Shaping an antibody to a helical surface of a UspA domain

The surface this antibody Fv covers is a mostly helical patch on a UspA domain-containing protein from Betaproteobacteria. It runs from hydrophobic side chains, past a central tyrosine, to a stretch of acidic and basic residues. All structures and binding outcomes here are computer predictions, not measurements.

Target sequence: MKILVAVDGSKFSLHAVKYAAKLVAGLQSGPHSITLICVHDDTGLNHAKSFVGKAAVADYLREVCEKELKPARKLLEAAGIRHDMVERTGHVAKEILDCAGKGKFDLVVLGSKGRGAIADLLIGSVAQRVLAAARQPVLLVK

Starting antibody: VH: EVKLLESGPGLVAPSESLSITCTISGFSLTTHDVSWIRQPPGKGLEWLGVIWKDGKTYFNSLFKSRLSITRDNSKSQVFLEMDSLQTDDTAMYYCAKILPLVPFSYWGQGTSVTVSS VL: EIVMTQSPKFMSTSIGDRVNITCKATQNVQEYLTWYQQKPGQSPQALIFLISYRDTGVPARFTGSGSGTDFTLTINNVKSEDLADYFCLQYNSYPWTFGSGTKLEIK

Backbone model:
Amino acid sequence: MKILVAVDGSKFSLHAVKYAAKLVAGLQSGPHSITLICVHDDTGLNHAKSFVGKAAVADYLREVCEKELKPARKLLEAAGIRHDMVERTGHVAKEILDCAGKGKFDLVVLGSKGRGAIADLLIGSVAQRVLAAARQPVLLVK
Amino acid sequence: EVKLLESGPGLVAPSESLSITCTISGFSLTTHDVSWIRQPPGKGLEWLGVIWKDGKTYFNSLFKSRLSITRDNSKSQVFLEMDSLQTDDTAMYYCAKILPLVPFSYWGQGTSVTVSS
Amino acid sequence: EIVMTQSPKFMSTSIGDRVNITCKATQNVQEYLTWYQQKPGQSPQALIFLISYRDTGVPARFTGSGSGTDFTLTINNVKSEDLADYFCLQYNSYPWTFGSGTKLEIK
């Protein structure tokens, strides 16, 4: 079973990783794996690109993703779960959906909210968009 | 995981030389630049100099004749050397990783250097 | 050398207040202006880069503004964890220079 888990550094995304690890541990023997995906939207940095260049902005966003992926990576390593990591730049929901489809994942796992969660919003905008368009089952973890 | 760790002598006599080692992990000295910054007790930050990923160095002109910055890429170490120390060189000394977008994006914890007779 | 003059040197404020910290450069530094926060006993951490962009993880109540030679860090709705020293940095030209710092205390 190939599981895609979205990570953004929030407590919600880490709960999603923990739950995906629990699911994999409960499955029968076989080739199971978790792929962690981290996506950052760079449109807010378009002006910055003109001063420091596209490569510098990409380098910064790569560093941000590495920082956000670290707790999830350590959790999966400690659990002995086969995993890899994917870093993307672009529209968050679109990149998750593209990765899920092209990678032929069986399940997409998300936190119900993200880093900038508004207290009154039950399901974050990324989660809503992935739910609406994903062909795979989607698991939202609170 | 990006880490920087400064290691220095702690106490130095006036007119002597200072040598501090910054040991890095989680990135390569050939891909990112490293800078030195100091902070005298209870005071602000002073930029000392930088070593670029290509090995070129730039120094704050206030210190230029007293400073040397070198590195050993195979050991992941950057070295700060400063000559002719005086009591006003007493400070916390930091090394920091530079991203072109965000200078000093990661800092070491610092090492305290006291210049006293 | 570009001198960065920071004011105020010291500020005491209440939780929930709005705080402005200014930084003036003796020469145009274009967009190459960064703000750092240093909590007691800690190394500095980046807050705002290129005048107005928040570093990852920085709360939205921190905003940066200004241009050329005049820059402002604004802290809206001050919280107890904002007790720190704040520094600006110009990196438009060597030597790179920090502002003198602003110590923010919470009443």
């Amino acid at each position: 079973m190939k599981i895609l888990v979205a990570v953004d550094g929030s407590k919600f995304s880490l709960h999603a990783v923990k739950y995906a690890a629990k699911l994999v541990a409960g499955l029968q023997s076989g080739p199971h794996s978790i792929t962690l995906i981290c996506v950052h939207d760079d449109t807010g940095l378009n002006h910055a690109k003109s001063f420091v260049g596209k490569a510098a902005v990409a380098d910064y966003l790569r560093e941000v993703c590495e920082k956000e992926l670290k707790p999830a990576r350590k959790l999966l390593e400690a659990a002995g779960i086969r995993h890899d990591m994917v870093e993307r730049t672009g529209h968050v929901a679109k990149e998750i959906l593209d990765c899920a489809g092209k990678g032929k994942f069986d399940l997409v796992v998300l936190g119900s909210k993200g880093r900038g969660a508004i207290a009154d919003l039950l399901i974050g905008s990324v989660a809503q968009r992935v739910l609406a368009a994903a062909r795979q089952p989607v698991l939202l973890v609170k | 995981e990006v880490k920087l760790l400064e290691s220095g002598p702690g106490l130095v006599a006036p007119s002597e030389s200072l040598s501090i080692t910054c040991t890095i992990s989680g990135f390569s000295l050939t891909t990112h630049d490293v800078s030195w910054i100091r902070q005298p007790p209870g005071k602000g930050l002073e930029w000392l100099g930088v070593i670029w990923k290509d090995g070129k160095t730039y120094f704050n002109s206030l210190f230029k004749s007293r400073l040397s910055i070198t590195r050993d890429n195979s050991k992941s170490q950057v070295f700060l050397e400063m000559d002719s120390l005086q009591t006003d060189d007493t400070a916390m000394y930091y090394c920091a990783k530079i991203l072109p977008l965000v200078p000093f994006s990661y800092w070491g914890q610092g090492t305290s250097v006291t210049v006293s007779s | 050398e570009i001198v960065m003059t920071q004011s105020p040197k010291f500020m005491s404020t209440s939780i929930g207040d709005r705080v402005n910290i200014t930084c003036k450069a003796t020469q145009n530094v274009q967009e190459y202006l960064t703000w750092y926060q240093q909590k007691p006993g800690q190394s500095p951490q980046a807050l705002i880069f290129l005048i107005s962009y928040r570093d990852t993880g920085v709360p939205a109540r921190f905003t940066g503004s200004g241009s050329g030679t005049d820059f402002t860090l604004t802290i809206n709705n001050v919280k107890s964890e904002d007790l720190a020293d704040y520094f600006c940095l110009q990196y438009n030209s060597y030597p790179w220079t920090f502002g003198s710092g602003t110590k923010l205390e919470i009443k």

Numbering is sequential along each chain and follows no antibody scheme. Each trial modifies the best design so far, called the reference, and is compared with it.

In trial 1, heavy-chain p.Leu99Asn and light-chain p.Glu31Leu render the antibody a more potent binder in the prediction. In CDR-H3, Leu99 lies against target Tyr60 and Glu63, whereas asparagine keeps the Tyr60 contact and hydrogen-bonds to target Asp59. In CDR-L1, leucine meets target Phe51 as glutamate does, but brings no charge to the ring. Heavy-chain Leu101 also gains contact with target Ala56 and Val57, and heavy-chain Ser105 bonds to target Glu63. Either substitution could be responsible, and both carry forward.

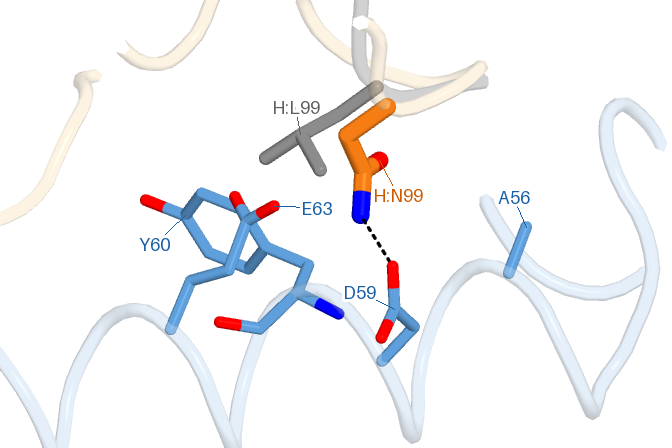
Heavy-chain p.Leu99Asn with target Ala56, Asp59, Tyr60 and Glu63, showing the old side chain in gray, the new in orange and target residues in blue. Each close-up shows one of several predicted models, with close polar atoms joined by dashes; the discussion ignores those that don't recur across predictions.

Trial 2 pairs heavy-chain p.Val102Phe with light-chain p.Leu50Ile, and the predicted change in binding is a large decrease. In the reference, Val102 of CDR-H3 rests on target Tyr60, and Leu50 of CDR-L2 on target Ala48 and Val52. The variant cannot be placed reliably on the target, so there are no new contacts to interpret. Crowding by the ring or by isoleucine's branch is only a guess.

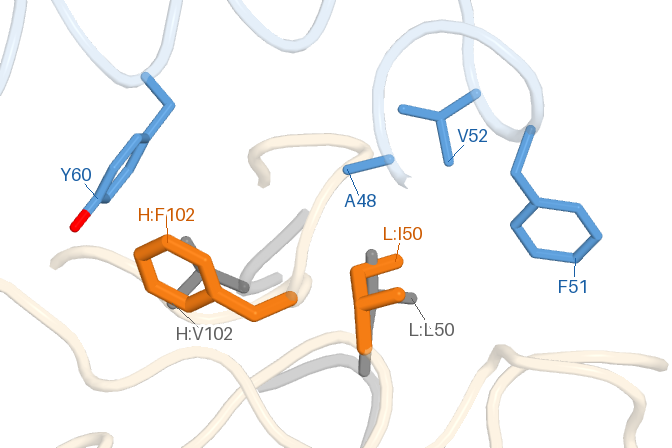
Heavy-chain p.Val102Phe and light-chain p.Leu50Ile with target Ala48, Phe51, Val52 and Tyr60.

In trial 3, heavy-chain p.Trp52Lys and p.Tyr106Phe seem to help modelled binding. Position 52, in CDR-H2, has no stable target contact before or after. In CDR-H3, removing the Tyr106 hydroxyl gives up hydrogen bonds to target Glu66 and the Glu63 backbone, while the ring lies against target Glu63, Glu66 and Lys67. Light-chain Thr56 gains a hydrogen bond to target Tyr60. These contacts do not clearly explain the gain, but both substitutions enter the reference.

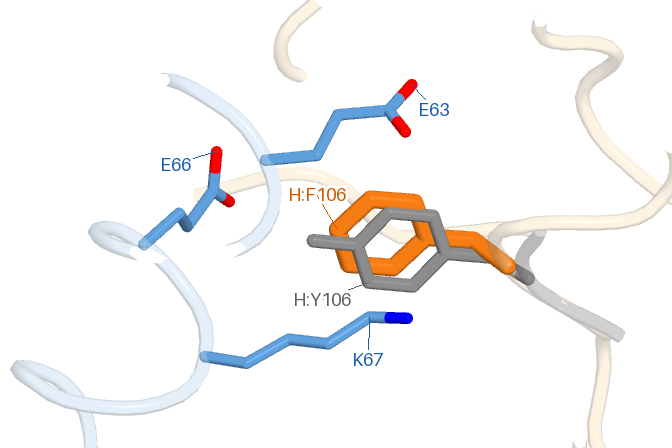
Heavy-chain p.Tyr106Phe with target Glu63, Glu66 and Lys67.

With heavy-chain p.Phe106Ile and light-chain p.Tyr53Val, in trial 4, predicted engagement of the target stays about the same. Isoleucine keeps contact with target Glu63 but loses Glu66 and Lys67. In CDR-L2, Tyr53 covers target Leu45 and Ala48, while valine only grazes Leu45. Smaller hydrophobic residues appear tolerable here despite the lost contacts, and the reference stands.

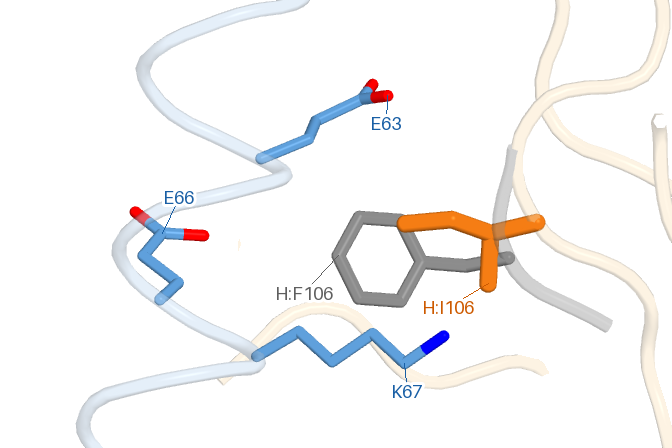
Heavy-chain p.Phe106Ile with target Glu63, Glu66 and Lys67.

Trial 5 makes light-chain p.Thr56Ile alone, an improvement over the reference in computed binding. This CDR-L2 threonine hydrogen-bonds to target Tyr60 through both side chain and backbone, and touches target Val64 and Arg115. Isoleucine retains the backbone bond and settles against target His40, Tyr60 and Val64. The broader nonpolar contact probably outweighs the lost hydroxyl bond, and the substitution is kept.

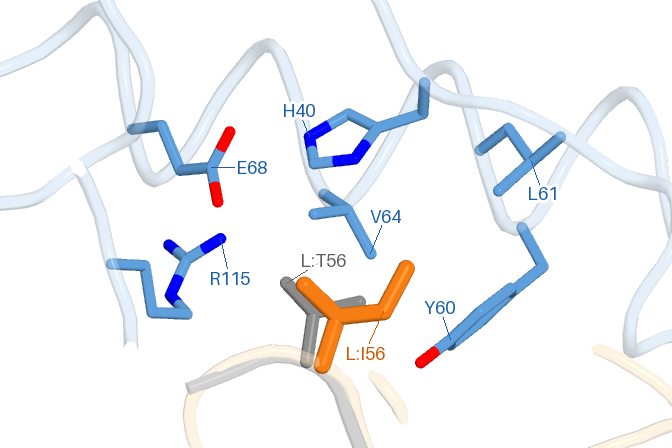
Light-chain p.Thr56Ile with target His40, Tyr60, Leu61, Val64, Glu68 and Arg115.

In trial 6, heavy-chain p.Phe106Tyr and light-chain p.Phe49Leu leave the antibody neither clearly more nor less potent in predicted binding. The restored hydroxyl again bonds to target Glu66 and the Glu63 backbone. In the light-chain framework, Phe49 touches target Leu45 and Tyr60, but leucine reaches only Tyr60. The effects may each be small or may cancel. Neither substitution is kept.

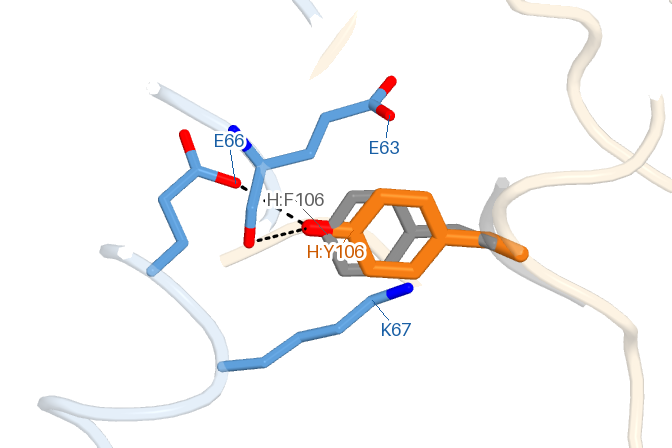
Heavy-chain p.Phe106Tyr with target Glu63, Glu66 and Lys67.

For heavy-chain p.Lys97Pro with light-chain p.Leu31Val, in trial 7, the computed change in binding is a decrease. Proline removes the salt bridge from Lys97 of CDR-H3 to target Glu63, and heavy-chain Asn99 loses its bond to target Asp59. The light-chain valine still touches target Phe51. The lost charge and proline's backbone constraint are the likelier causes, although the pairing leaves this unproven.

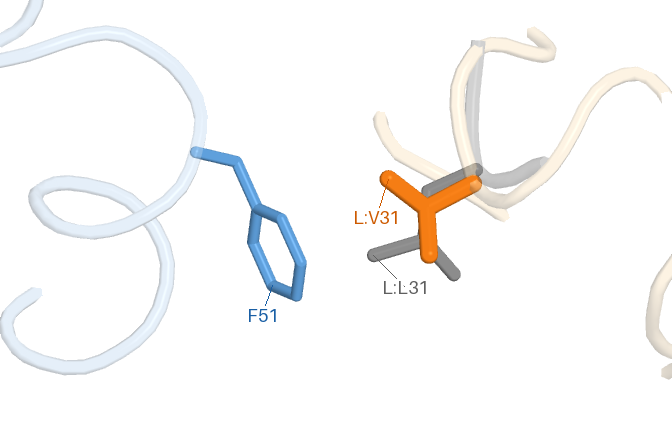
Light-chain p.Leu31Val with target Phe51.

Trial 8 introduces heavy-chain p.His32Arg and p.Lys97Arg, which seem to hurt predicted binding. In CDR-H1, His32 hydrogen-bonds to target Asp59. Arginine instead forms a salt bridge with target Glu63, but comes close to the positive charge of target Arg62. Heavy-chain Arg97 pairs with target Glu63 and Glu66, while heavy-chain Val2 loses its hold on Glu66. Repulsion and lost hydrogen bonds may cost more than the added salt bridges return.

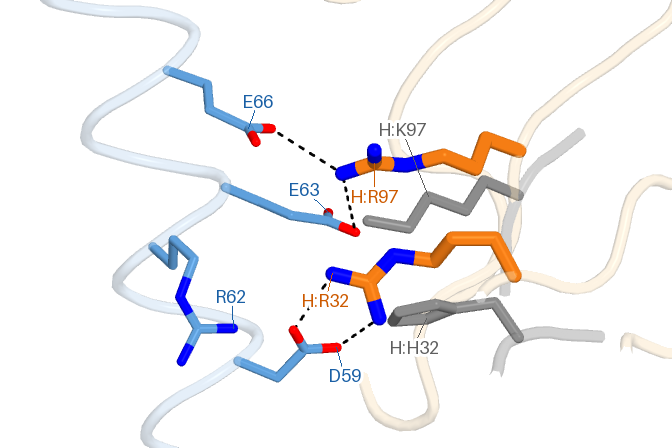
Heavy-chain p.His32Arg and p.Lys97Arg with target Asp59, Arg62, Glu63 and Glu66.

With heavy-chain p.Asn99Tyr and p.Ser105Val, in trial 9, modelled engagement of the target wanes sharply. In the reference CDR-H3, Asn99 hydrogen-bonds to target Asp59 and the Ala56 backbone, while Ser105 bonds to target Glu63 and, through its own backbone, Lys67. All these bonds disappear. Tyrosine lies across target Asp59, Tyr60 and Glu63, and valine against Tyr60, which plausibly covers acidic groups without giving them polar partners.

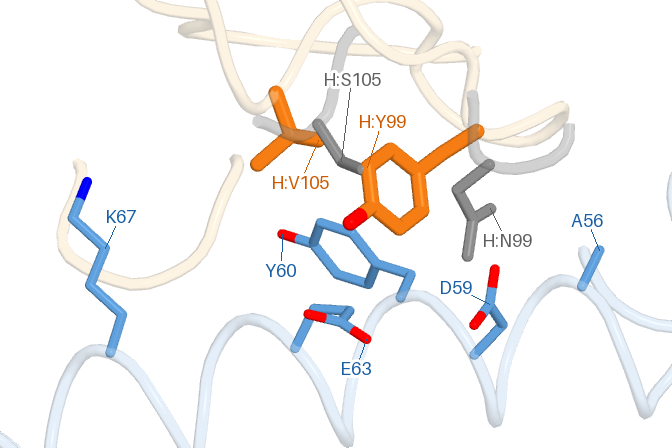
Heavy-chain p.Asn99Tyr and p.Ser105Val with target Ala56, Asp59, Tyr60, Glu63 and Lys67.

Trial 10, heavy-chain p.Asn99Gly, is a large step backward from the reference in predicted binding. Without a side chain, the position loses its bonds to target Ala56 and Asp59 and its contact with Tyr60, and merely brushes Glu63. Heavy-chain His32 also lets go of target Asp59. This lone substitution suggests that asparagine both grips the helix and helps organize its neighbours.

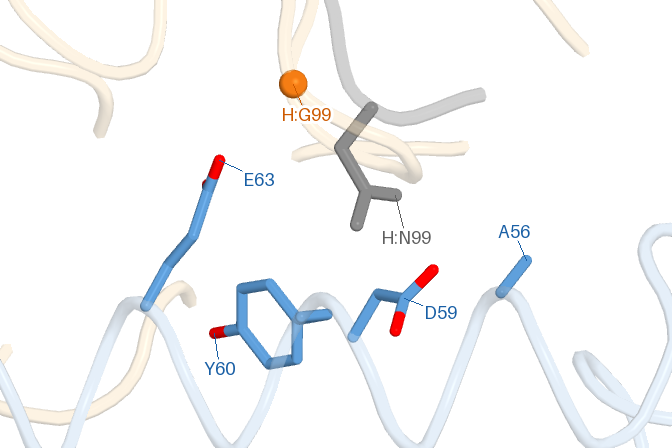
Heavy-chain p.Asn99Gly with target Ala56, Asp59, Tyr60 and Glu63.

In trial 11, heavy-chain p.Asn99Arg renders the antibody a far less potent binder in the model. Arginine keeps contact with target Tyr60 and forms a salt bridge with Glu63, but the bonds to target Ala56 and Asp59 are gone. Heavy-chain Leu101 also loses target Val52. A complementary charge apparently cannot replace the fit of a short amide.

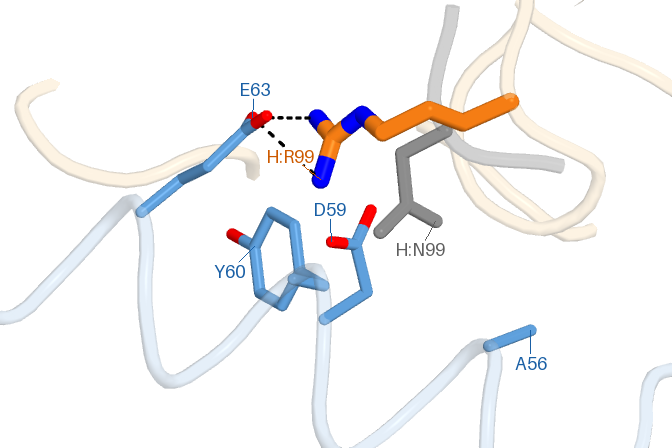
Heavy-chain p.Asn99Arg with target Ala56, Asp59, Tyr60 and Glu63.

Trial 12 combines heavy-chain p.Phe106Tyr with light-chain p.Tyr53Asn, and the expected change in binding is a decrease. The heavy-chain tyrosine regains its bonds to target Glu63 and Glu66. The light-chain asparagine only skims target Gly44 and Leu45, where the old ring covers Leu45 and Ala48. Since the same heavy-chain substitution is tolerated in trial 6, suspicion falls on placing a polar residue over this hydrophobic patch.

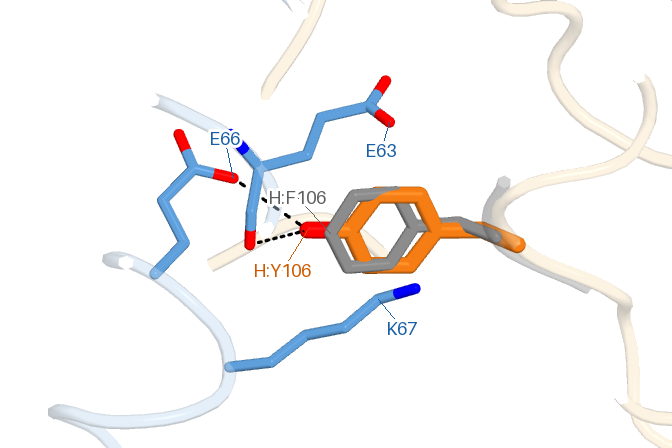
Heavy-chain p.Phe106Tyr with target Glu63, Glu66 and Lys67.

In trial 13, heavy-chain p.Pro100Ala and light-chain p.Tyr32Arg seem to do little to predicted binding. In CDR-H3, Pro100 rests on target Ala56, while alanine only lightly touches Val52 and Ala56. In CDR-L1, arginine lies against target Phe51 instead of bonding to its backbone as tyrosine does. Heavy-chain Asn99 shifts its hydrogen bonding from target Ala56 and Asp59 to Glu63, so its exact partners may be negotiable. The reference stands.

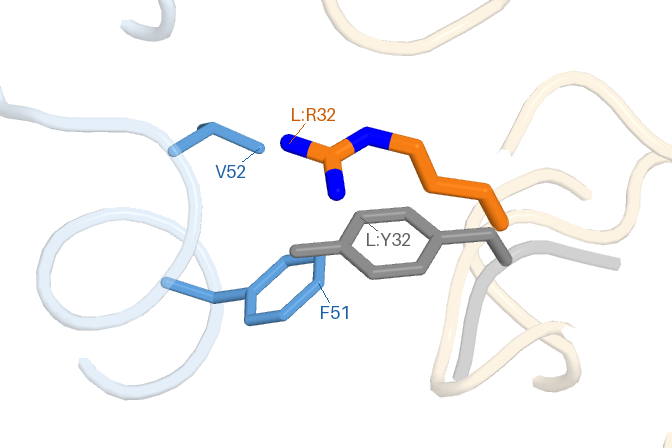
Light-chain p.Tyr32Arg with target Phe51 and Val52.

With heavy-chain p.Phe106Glu and light-chain p.Tyr53Gly, in trial 14, computed engagement of the target wanes. Glutamate trades the ring's packing for a salt bridge with target Lys67, but sits near the like charge of target Glu63. Glycine gives up the contacts with target Leu45 and Ala48 altogether. Either the repulsion or the uncovered patch could account for the loss.

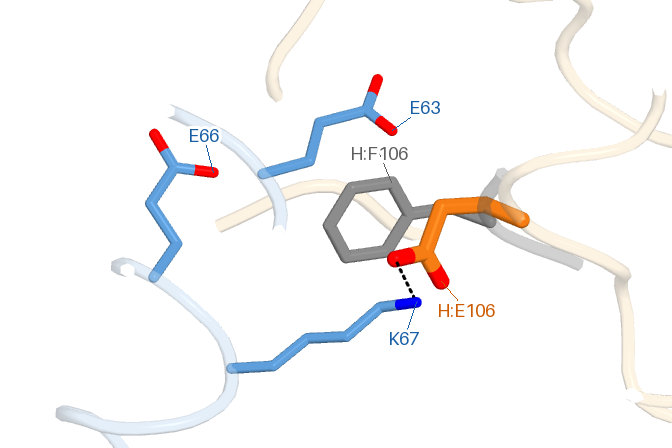
Heavy-chain p.Phe106Glu with target Glu63, Glu66 and Lys67.

Trial 15, light-chain p.Leu50Phe, is neither a clear gain nor a clear loss in predicted binding. Leucine touches target Ala48, and the larger ring extends to Phe51 and Val52 as well. However, light-chain Tyr32 loses its bond to the target Phe51 backbone, and light-chain Tyr53 loses target Ala48. The new packing seems to come at the neighbours' expense, and leucine stays.

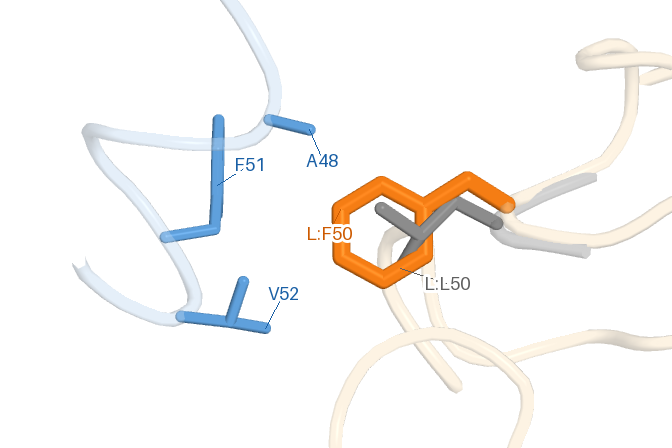
Light-chain p.Leu50Phe with target Ala48, Phe51 and Val52.

In trial 16, heavy-chain p.Pro100Ser and p.Phe106Tyr render the antibody less potent in modelled binding. Serine scarcely reaches target Ala56, on which proline rests, while tyrosine keeps the ring contacts and adds a bond to target Glu66. Heavy-chain Asn99 shifts to target Glu63, but it does so in trial 13 too, so that alone cannot explain the decline. Serine may suit this nonpolar spot less well than proline or alanine, though its effect is not isolated.

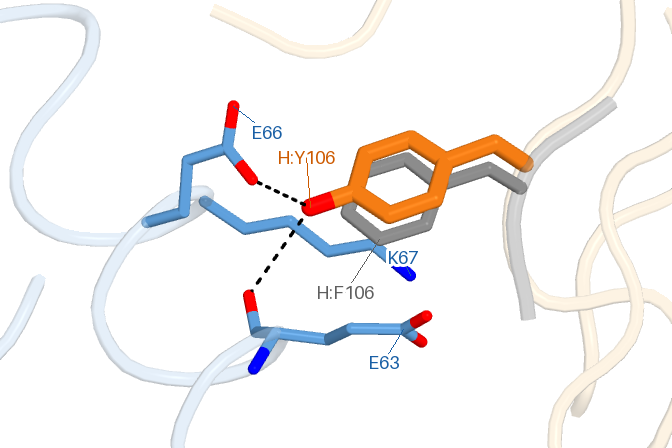
Heavy-chain p.Phe106Tyr with target Glu63, Glu66 and Lys67.

The best design overall is the reference established in trial 5. It carries heavy-chain p.Trp52Lys, p.Leu99Asn and p.Tyr106Phe with light-chain p.Glu31Leu and p.Thr56Ile. It is predicted to bind far better than the starting antibody, and its interface is modelled with confidence.

Final antibody: VH: EVKLLESGPGLVAPSESLSITCTISGFSLTTHDVSWIRQPPGKGLEWLGVIKKDGKTYFNSLFKSRLSITRDNSKSQVFLEMDSLQTDDTAMYYCAKINPLVPFSFWGQGTSVTVSS VL: EIVMTQSPKFMSTSIGDRVNITCKATQNVQLYLTWYQQKPGQSPQALIFLISYRDIGVPARFTGSGSGTDFTLTINNVKSEDLADYFCLQYNSYPWTFGSGTKLEIK

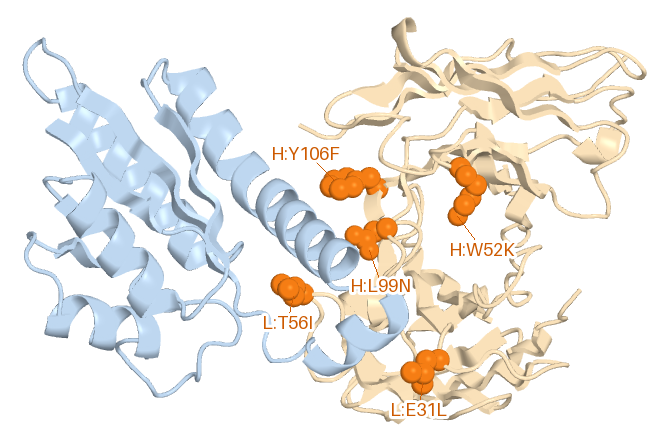
The whole final complex, with the target in pale blue, the antibody in pale orange and side chains that differ from the start as orange spheres.

The predictions favor a binder that surrounds target Tyr60 with hydrophobic side chains, here heavy-chain Leu101 and Val102 and light-chain Phe49 and Ile56, with light-chain Asp55 supplying a hydrogen bond. Of these, Ile56 has the most direct support. They also favor nonpolar or aromatic cover for target Leu45, Ala48 and Phe51 from light-chain positions 31, 50 and 53, with some freedom in size.

Around target Asp59 and Glu63, the predictions favor well-fitted polar groups. The clearest case is asparagine at heavy-chain position 99, where both glycine and arginine fare far worse. Heavy-chain His32, Lys97 and Ser105 complete that network, with an uncharged residue such as phenylalanine at heavy-chain position 106.

The remaining cautions come from paired substitutions and are less certain. On the heavy chain, the predictions argue against extra bulk at position 102, proline at 97, serine at 100, an acid at 106 and an arginine brought close to target Arg62. On the light chain, they argue against asparagine or glycine at position 53. Added salt bridges bring no predicted gain on this surface when existing hydrogen bonds or packing are lost in exchange.